# Reshaping a nanobody against a phage tail protein

The target, a phage tail protein from Enterobacterales: MNYKTTCGPYTIDLSSADGWARINGVKPETQKITPIGTGGSTNREPDNVKMEWMVDTDQPGRWVGLEYIKRNGKAILNAQWLQASMNAPRQYATYDCVKVK

The starting nanobody: EVQLVESGGGLVQPGGSLTLSCAASGSTFSDLLMAWYRQAPGKKRELVAGILYAGVTKYMDSVKGRFTISRDNAKNSVYLQMNSLRAEDTAVYYCAAQERGYPNPQYWGQGTLVTVSS

The site is a run of target strands and their adjoining loops. The binder's CDR2 lies against target E52 and M54, its CDR1 and framework cover target W63, L82 and Q83, and its CDR3 reaches target E67 and Q80. Numbering is sequential along each chain and follows no antibody scheme. However plausible, all structures and binding effects here are computed, not measured.

## Mutant 1: Y102R

Y102, in the binder's CDR3, makes a backbone hydrogen bond to target Q80. Introduced into the starting design, Y102R severely compromises predicted affinity. No reliable pose emerges. Arginine could make the same backbone bond, so that contact does not explain the loss.

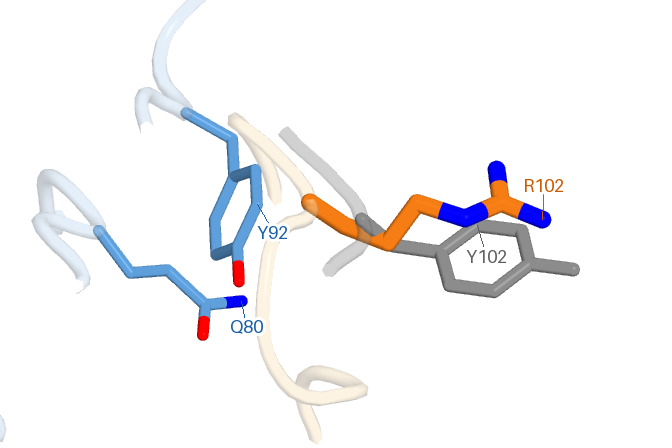
Y102R near target Q80 and Y92, with the old side chain gray, the new one orange and target residues blue. Only one of the repeated predictions is pictured each time, with dashes for its possible hydrogen bonds; the description keeps to bonds found in a majority of the models.

## Mutant 2: A54Y, V56H, T57Y, E99Y

Binder A54, T57 and E99 make backbone hydrogen bonds to target E52, T30 and Q80, respectively, while binder V56 nestles against the strands. For these four replacements, the prediction is a large loss of affinity. The binder finds no convincing placement. Three new rings may overcrowd CDR2, though none can be blamed individually.

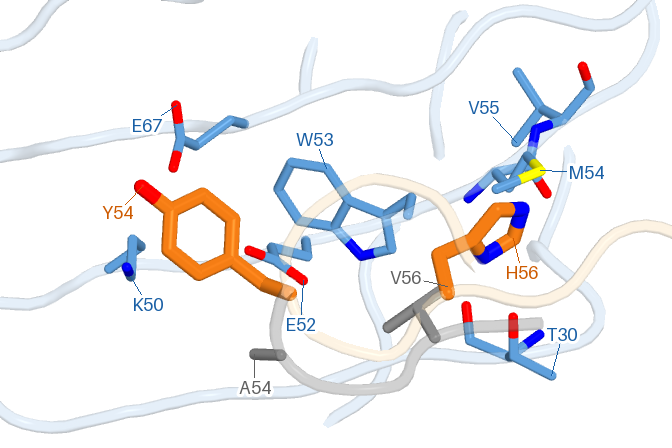
V56H and A54Y near target T30, E52, W53 and M54.

## Mutant 3: I51T, G55R, V56A, Y102R

Binder I51 and G55 graze target M54 and E52, respectively. Binder V56 rests on the strands, and Y102 bonds to target Q80. Edited at all four positions, the binder is expected to hold the target much less strongly. With the pose uncertain, the effects cannot be separated, although Y102R alone is already damaging in this background.

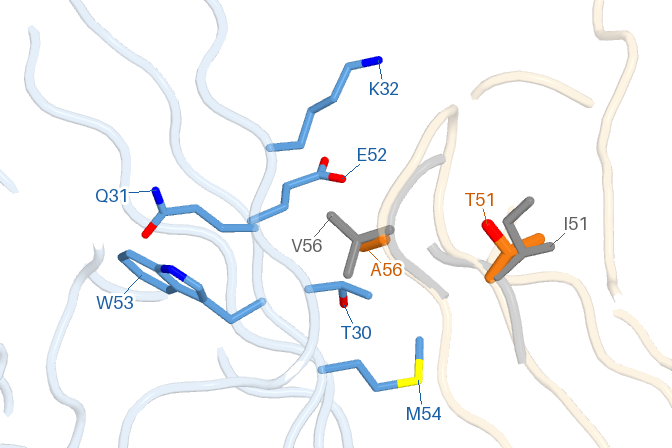
V56A and I51T near target K32, E52 and M54.

## Mutant 4: A54S

The backbone of A54, in the binder's CDR2, hydrogen-bonds to target E52. The A54S mutant is predicted to associate far less readily than the incumbent. Its placement is unresolved. Serine adds only a hydroxyl, which perhaps disturbs the turn that presents the backbone to the glutamate.

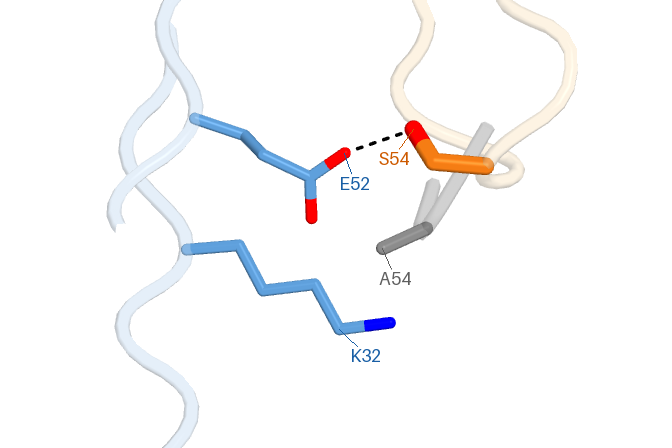
A54S beside target K32 and E52.

## Mutant 5: L52K, Y59F, G101M, P103A

Binder L52 lies against target E52 and G65, and binder P103 against target Q91. Binder Y59 brushes target W63, as G101 does target Q80 and Y92. Where these replacements are made, modelled affinity falls steeply. There is no trustworthy complex to inspect. Burying a lysine charge in place of leucine is one possible cause among several.

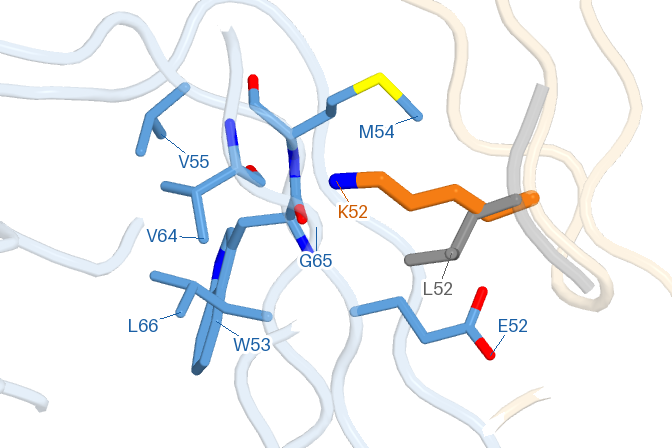
L52K among target E52, M54, G65 and L66.

## Mutant 6: G55K, K58H, Y59W, Q98N

Binder K58 forms salt bridges with target E29 and D56 and lies along target M54, V55 and W63. Binder G55, Y59 and Q98 make only glancing contacts. Following these replacements, the binder is expected to bind much less tightly. It has no well-defined pose. Histidine, shorter and mostly neutral, would probably surrender both salt bridges, but the other changes may contribute.

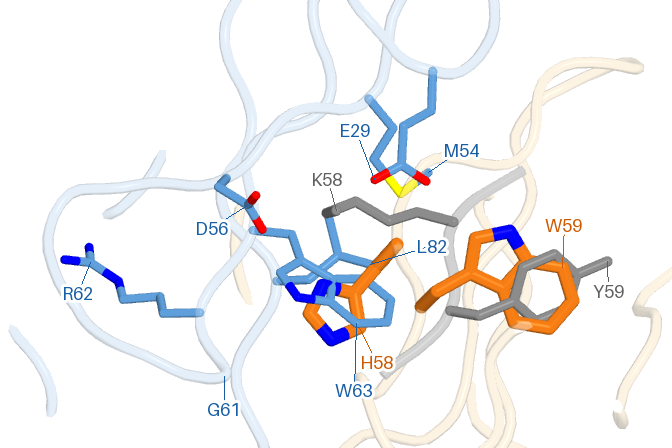
K58H and Y59W near target E29, D56 and W63.

## Mutant 7: L52W

L52, in the binder's CDR2, contacts target E52 and G65. Introducing L52W alone leaves predicted affinity badly weakened. No credible pose remains. The target glycine plausibly leaves a hollow that takes a flexible aliphatic chain but not a rigid indole.

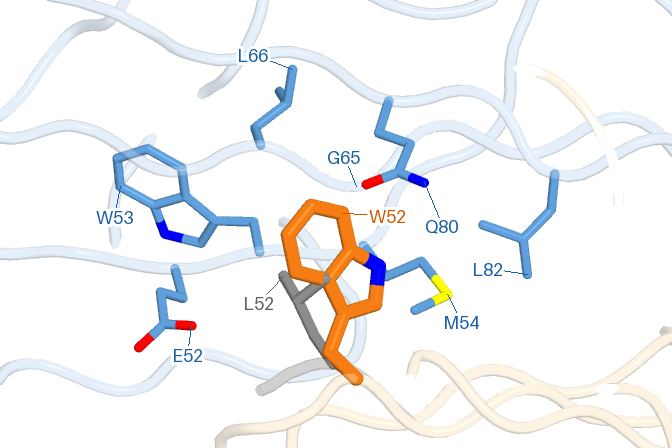
L52W among target E52, M54, G65 and Q80.

## Mutant 8: E99L

E99, in the binder's CDR3, makes a backbone hydrogen bond to target Q80. For E99L, the computed outcome is a large loss of affinity, so the starting design remains the incumbent. The mutant cannot be placed with confidence, and since leucine offers the same backbone, the contacts give no explanation.

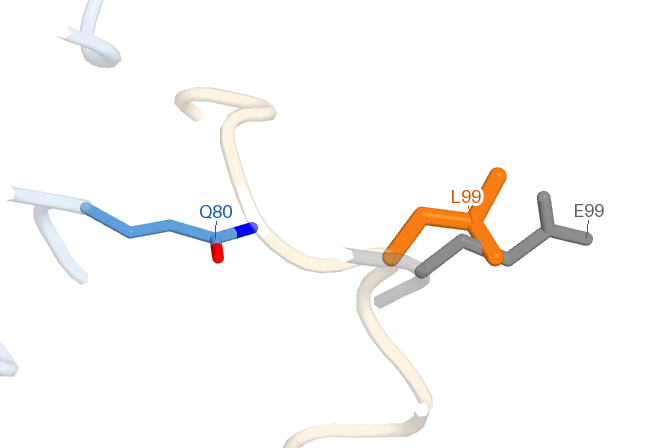
E99L beside target Q80.

## Mutant 9: V56A

V56, in the binder's CDR2, touches target Q31, K32, E52, W53 and M54. If it is trimmed to alanine, the binder is predicted to bind more strongly, and this mutant becomes the incumbent.

A56 still touches target E52 and W53, and both it and binder G55 gain backbone hydrogen bonds to target E52. Binder Y53 and E99 lose their bonds to target Q80, and binder Y37 leaves target A84. The smaller side chain probably lets the turn settle around the carboxylate, a benefit hidden in mutant 3.

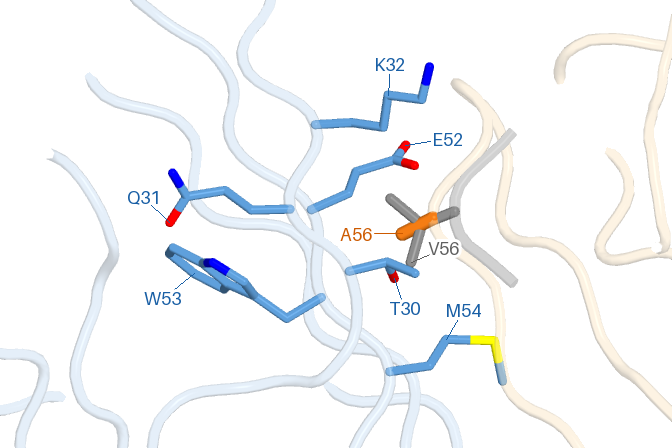
V56A near target K32, E52, W53 and M54.

## Mutant 10: P105R

P105, in the binder's CDR3, has no persistent contact with the target. Where P105R is made, predicted affinity climbs sharply, and the replacement joins V56A in the incumbent.

The arginine has no lasting partner on the target either. Elsewhere, binder Y53 regains its bond to target Q80 as binder Y102 loses its own, and target E29 gains packing from binder K58 and a backbone bond from Y59. The effect looks indirect, perhaps because removing proline lets CDR3 relax.

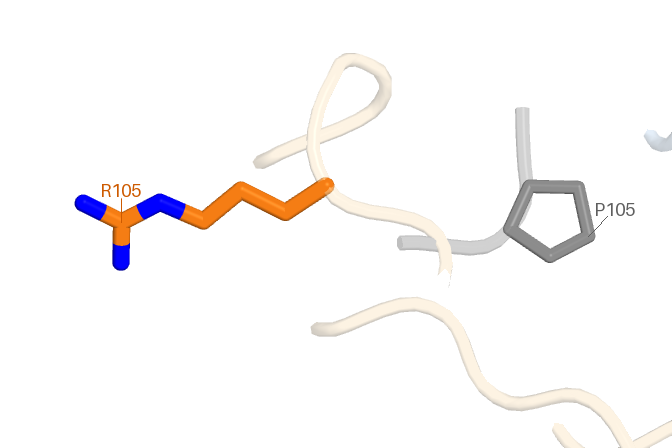
P105R, with no target residue near enough to draw.

## Mutant 11: L52M

Binder L52 now sits against target E52, W53, M54 and G65. Following L52M, the binder is expected to bind about as tightly as the incumbent, which is retained. Methionine exchanges target W53 for L66, while binder K64 adds packing against target E29. A pliable hydrophobic chain apparently fits where tryptophan does not.

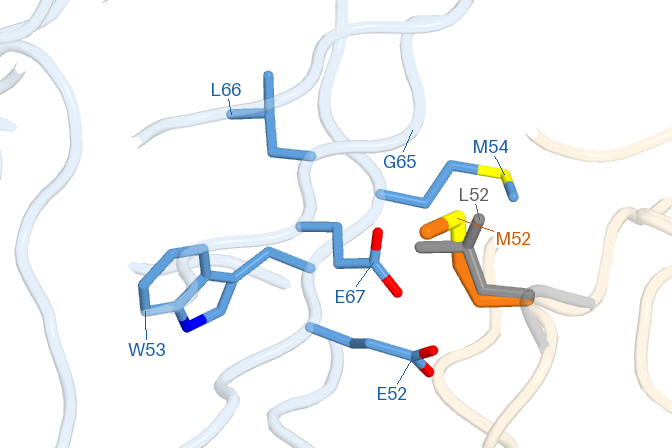
L52M among target E52, M54, G65 and L66.

## Mutant 12: Q98L

In the incumbent's CDR3, Q98 hydrogen-bonds to target Q80 and the backbone of target W81. Introduced here, Q98L roughly conserves predicted affinity and is not carried forward. Leucine trades those bonds for packing against target Q80, binder L33 reaches target M54, and binder E99 loses a backbone bond to target Q80 that the incumbent had recovered. The added packing may offset the lost bonds.

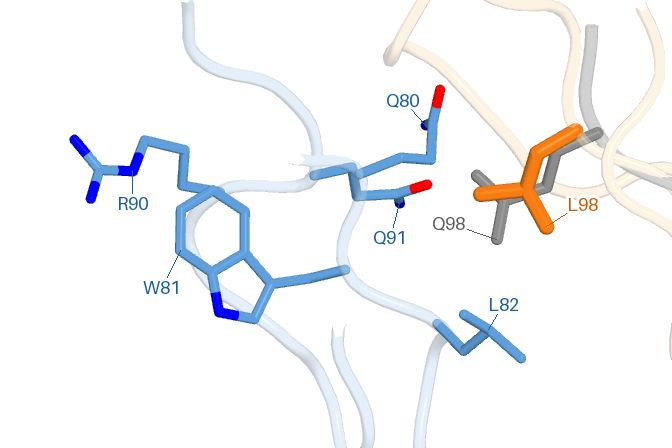
Q98L near target Q80, W81 and R90.

## Mutant 13: Y102R

Binder Y102 now only skims target Q80. For Y102R in this background, the prediction is essentially unchanged affinity, and the incumbent stays. Arginine makes equally faint contact. The contrast with mutant 1 suggests that the complex no longer depends on this tyrosine once V56A and P105R are present.

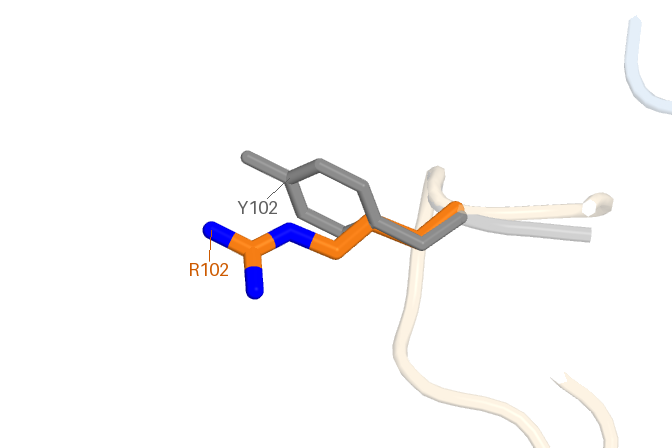
Y102R, with no target residue within drawing distance.

## Mutant 14: E99Y

Binder E99 holds target Q80 through a backbone hydrogen bond. Given E99Y, the binder is expected to bind about as strongly, so the incumbent stands. Tyrosine keeps the bond, as suits a main-chain interaction. The earlier loss with leucine could reflect either that side chain or the different background.

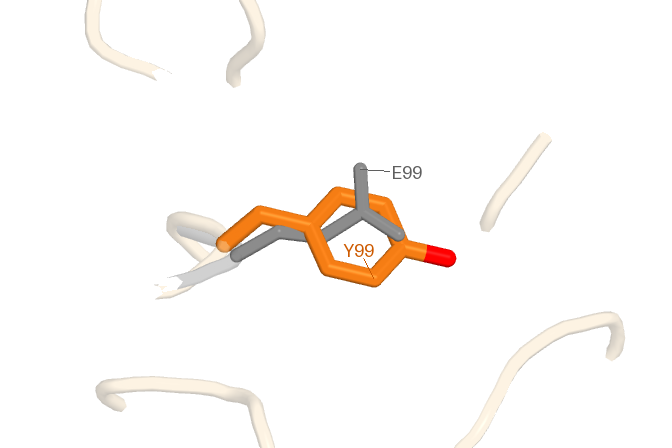
E99Y, with no target residue close enough to show.

## Mutant 15: L33I, A54W, G55K, Y59K

L33, in the binder's CDR1, leans on target Q80 and L82. Backbone hydrogen bonds link binder A54 and G55 to target E52, and binder Y59 to target E29. This mutant is predicted to associate far less readily than the incumbent. No dependable pose results. Bulky residues may distort the turn around target E52, though no replacement is tested alone.

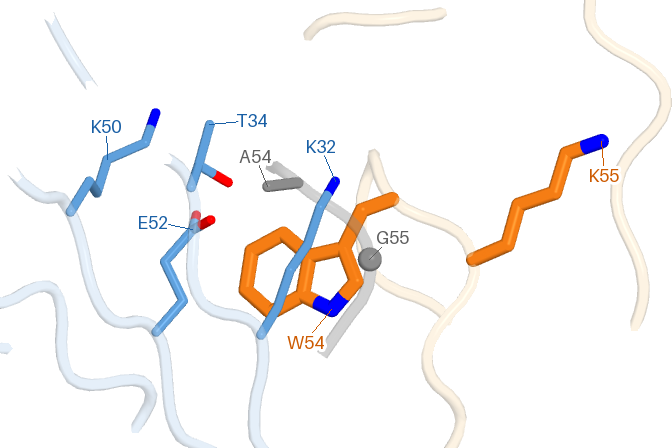
A54W and G55K near target K32, T34, K50 and E52.

## Mutant 16: L52M, Q98E, Y102R, N104G

Binder L52 occupies the patch around target G65, and binder Q98 bonds to target Q80 and W81. Binder Y102 and N104 just reach target Q80 and R90, respectively. Where all four are replaced, modelled affinity rises, making this the incumbent.

Binder M52 again reaches target L66, and binder E98 rests against target Q80. Binder R102 lies on target Y92 and bonds to its backbone, while binder E99, G101 and G104 gain backbone bonds to target R90. The hydrogen bonds to target Q80 and W81 go, as does binder Q106's packing on target R90. Glycine may help CDR3 wrap around that arginine. L52M and Y102R are each neutral alone, so the gain presumably needs Q98E, N104G or some combination of the four.

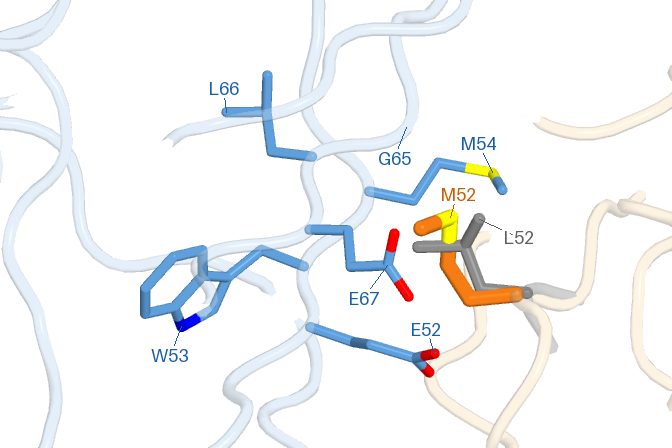
L52M near target E52, M54, G65 and L66.

## What this target wants

The best design, predicted to bind far better than the start, carries L52M, V56A, Q98E, Y102R, N104G and P105R: EVQLVESGGGLVQPGGSLTLSCAASGSTFSDLLMAWYRQAPGKKRELVAGIMYAGATKYMDSVKGRFTISRDNAKNSVYLQMNSLRAEDTAVYYCAAEERGRPGRQYWGQGTLVTVSS

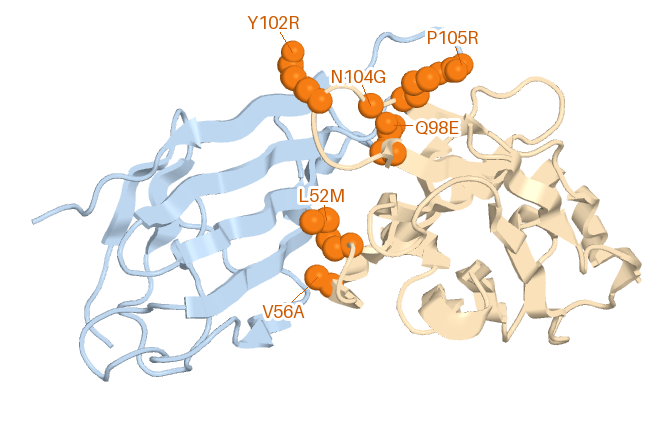
The final complex, with the target pale blue, the binder pale orange and side chains changed from the start as orange spheres.

The predictions favor a compact CDR2 turn, with binder A54, G55 and A56 close around target E52, and leucine or methionine at binder position 52. The favored designs keep binder K58 between target E29 and D56, binder R100 against target E67, and the hydrophobic binder L33 and L47 over target L82, although none of these is probed alone.

In CDR3, they favor arginine over proline at 105, and the combination of E98, R102 and G104, with which the loop engages target R90 and Y92. Tolerance at binder positions 99 and 102 may depend on the surrounding sequence. The clearest things to avoid are tryptophan at binder position 52 and even the small step to serine at 54. Large or charged additions to the CDR2 turn also fare poorly in the models, but that evidence comes only from combined replacements.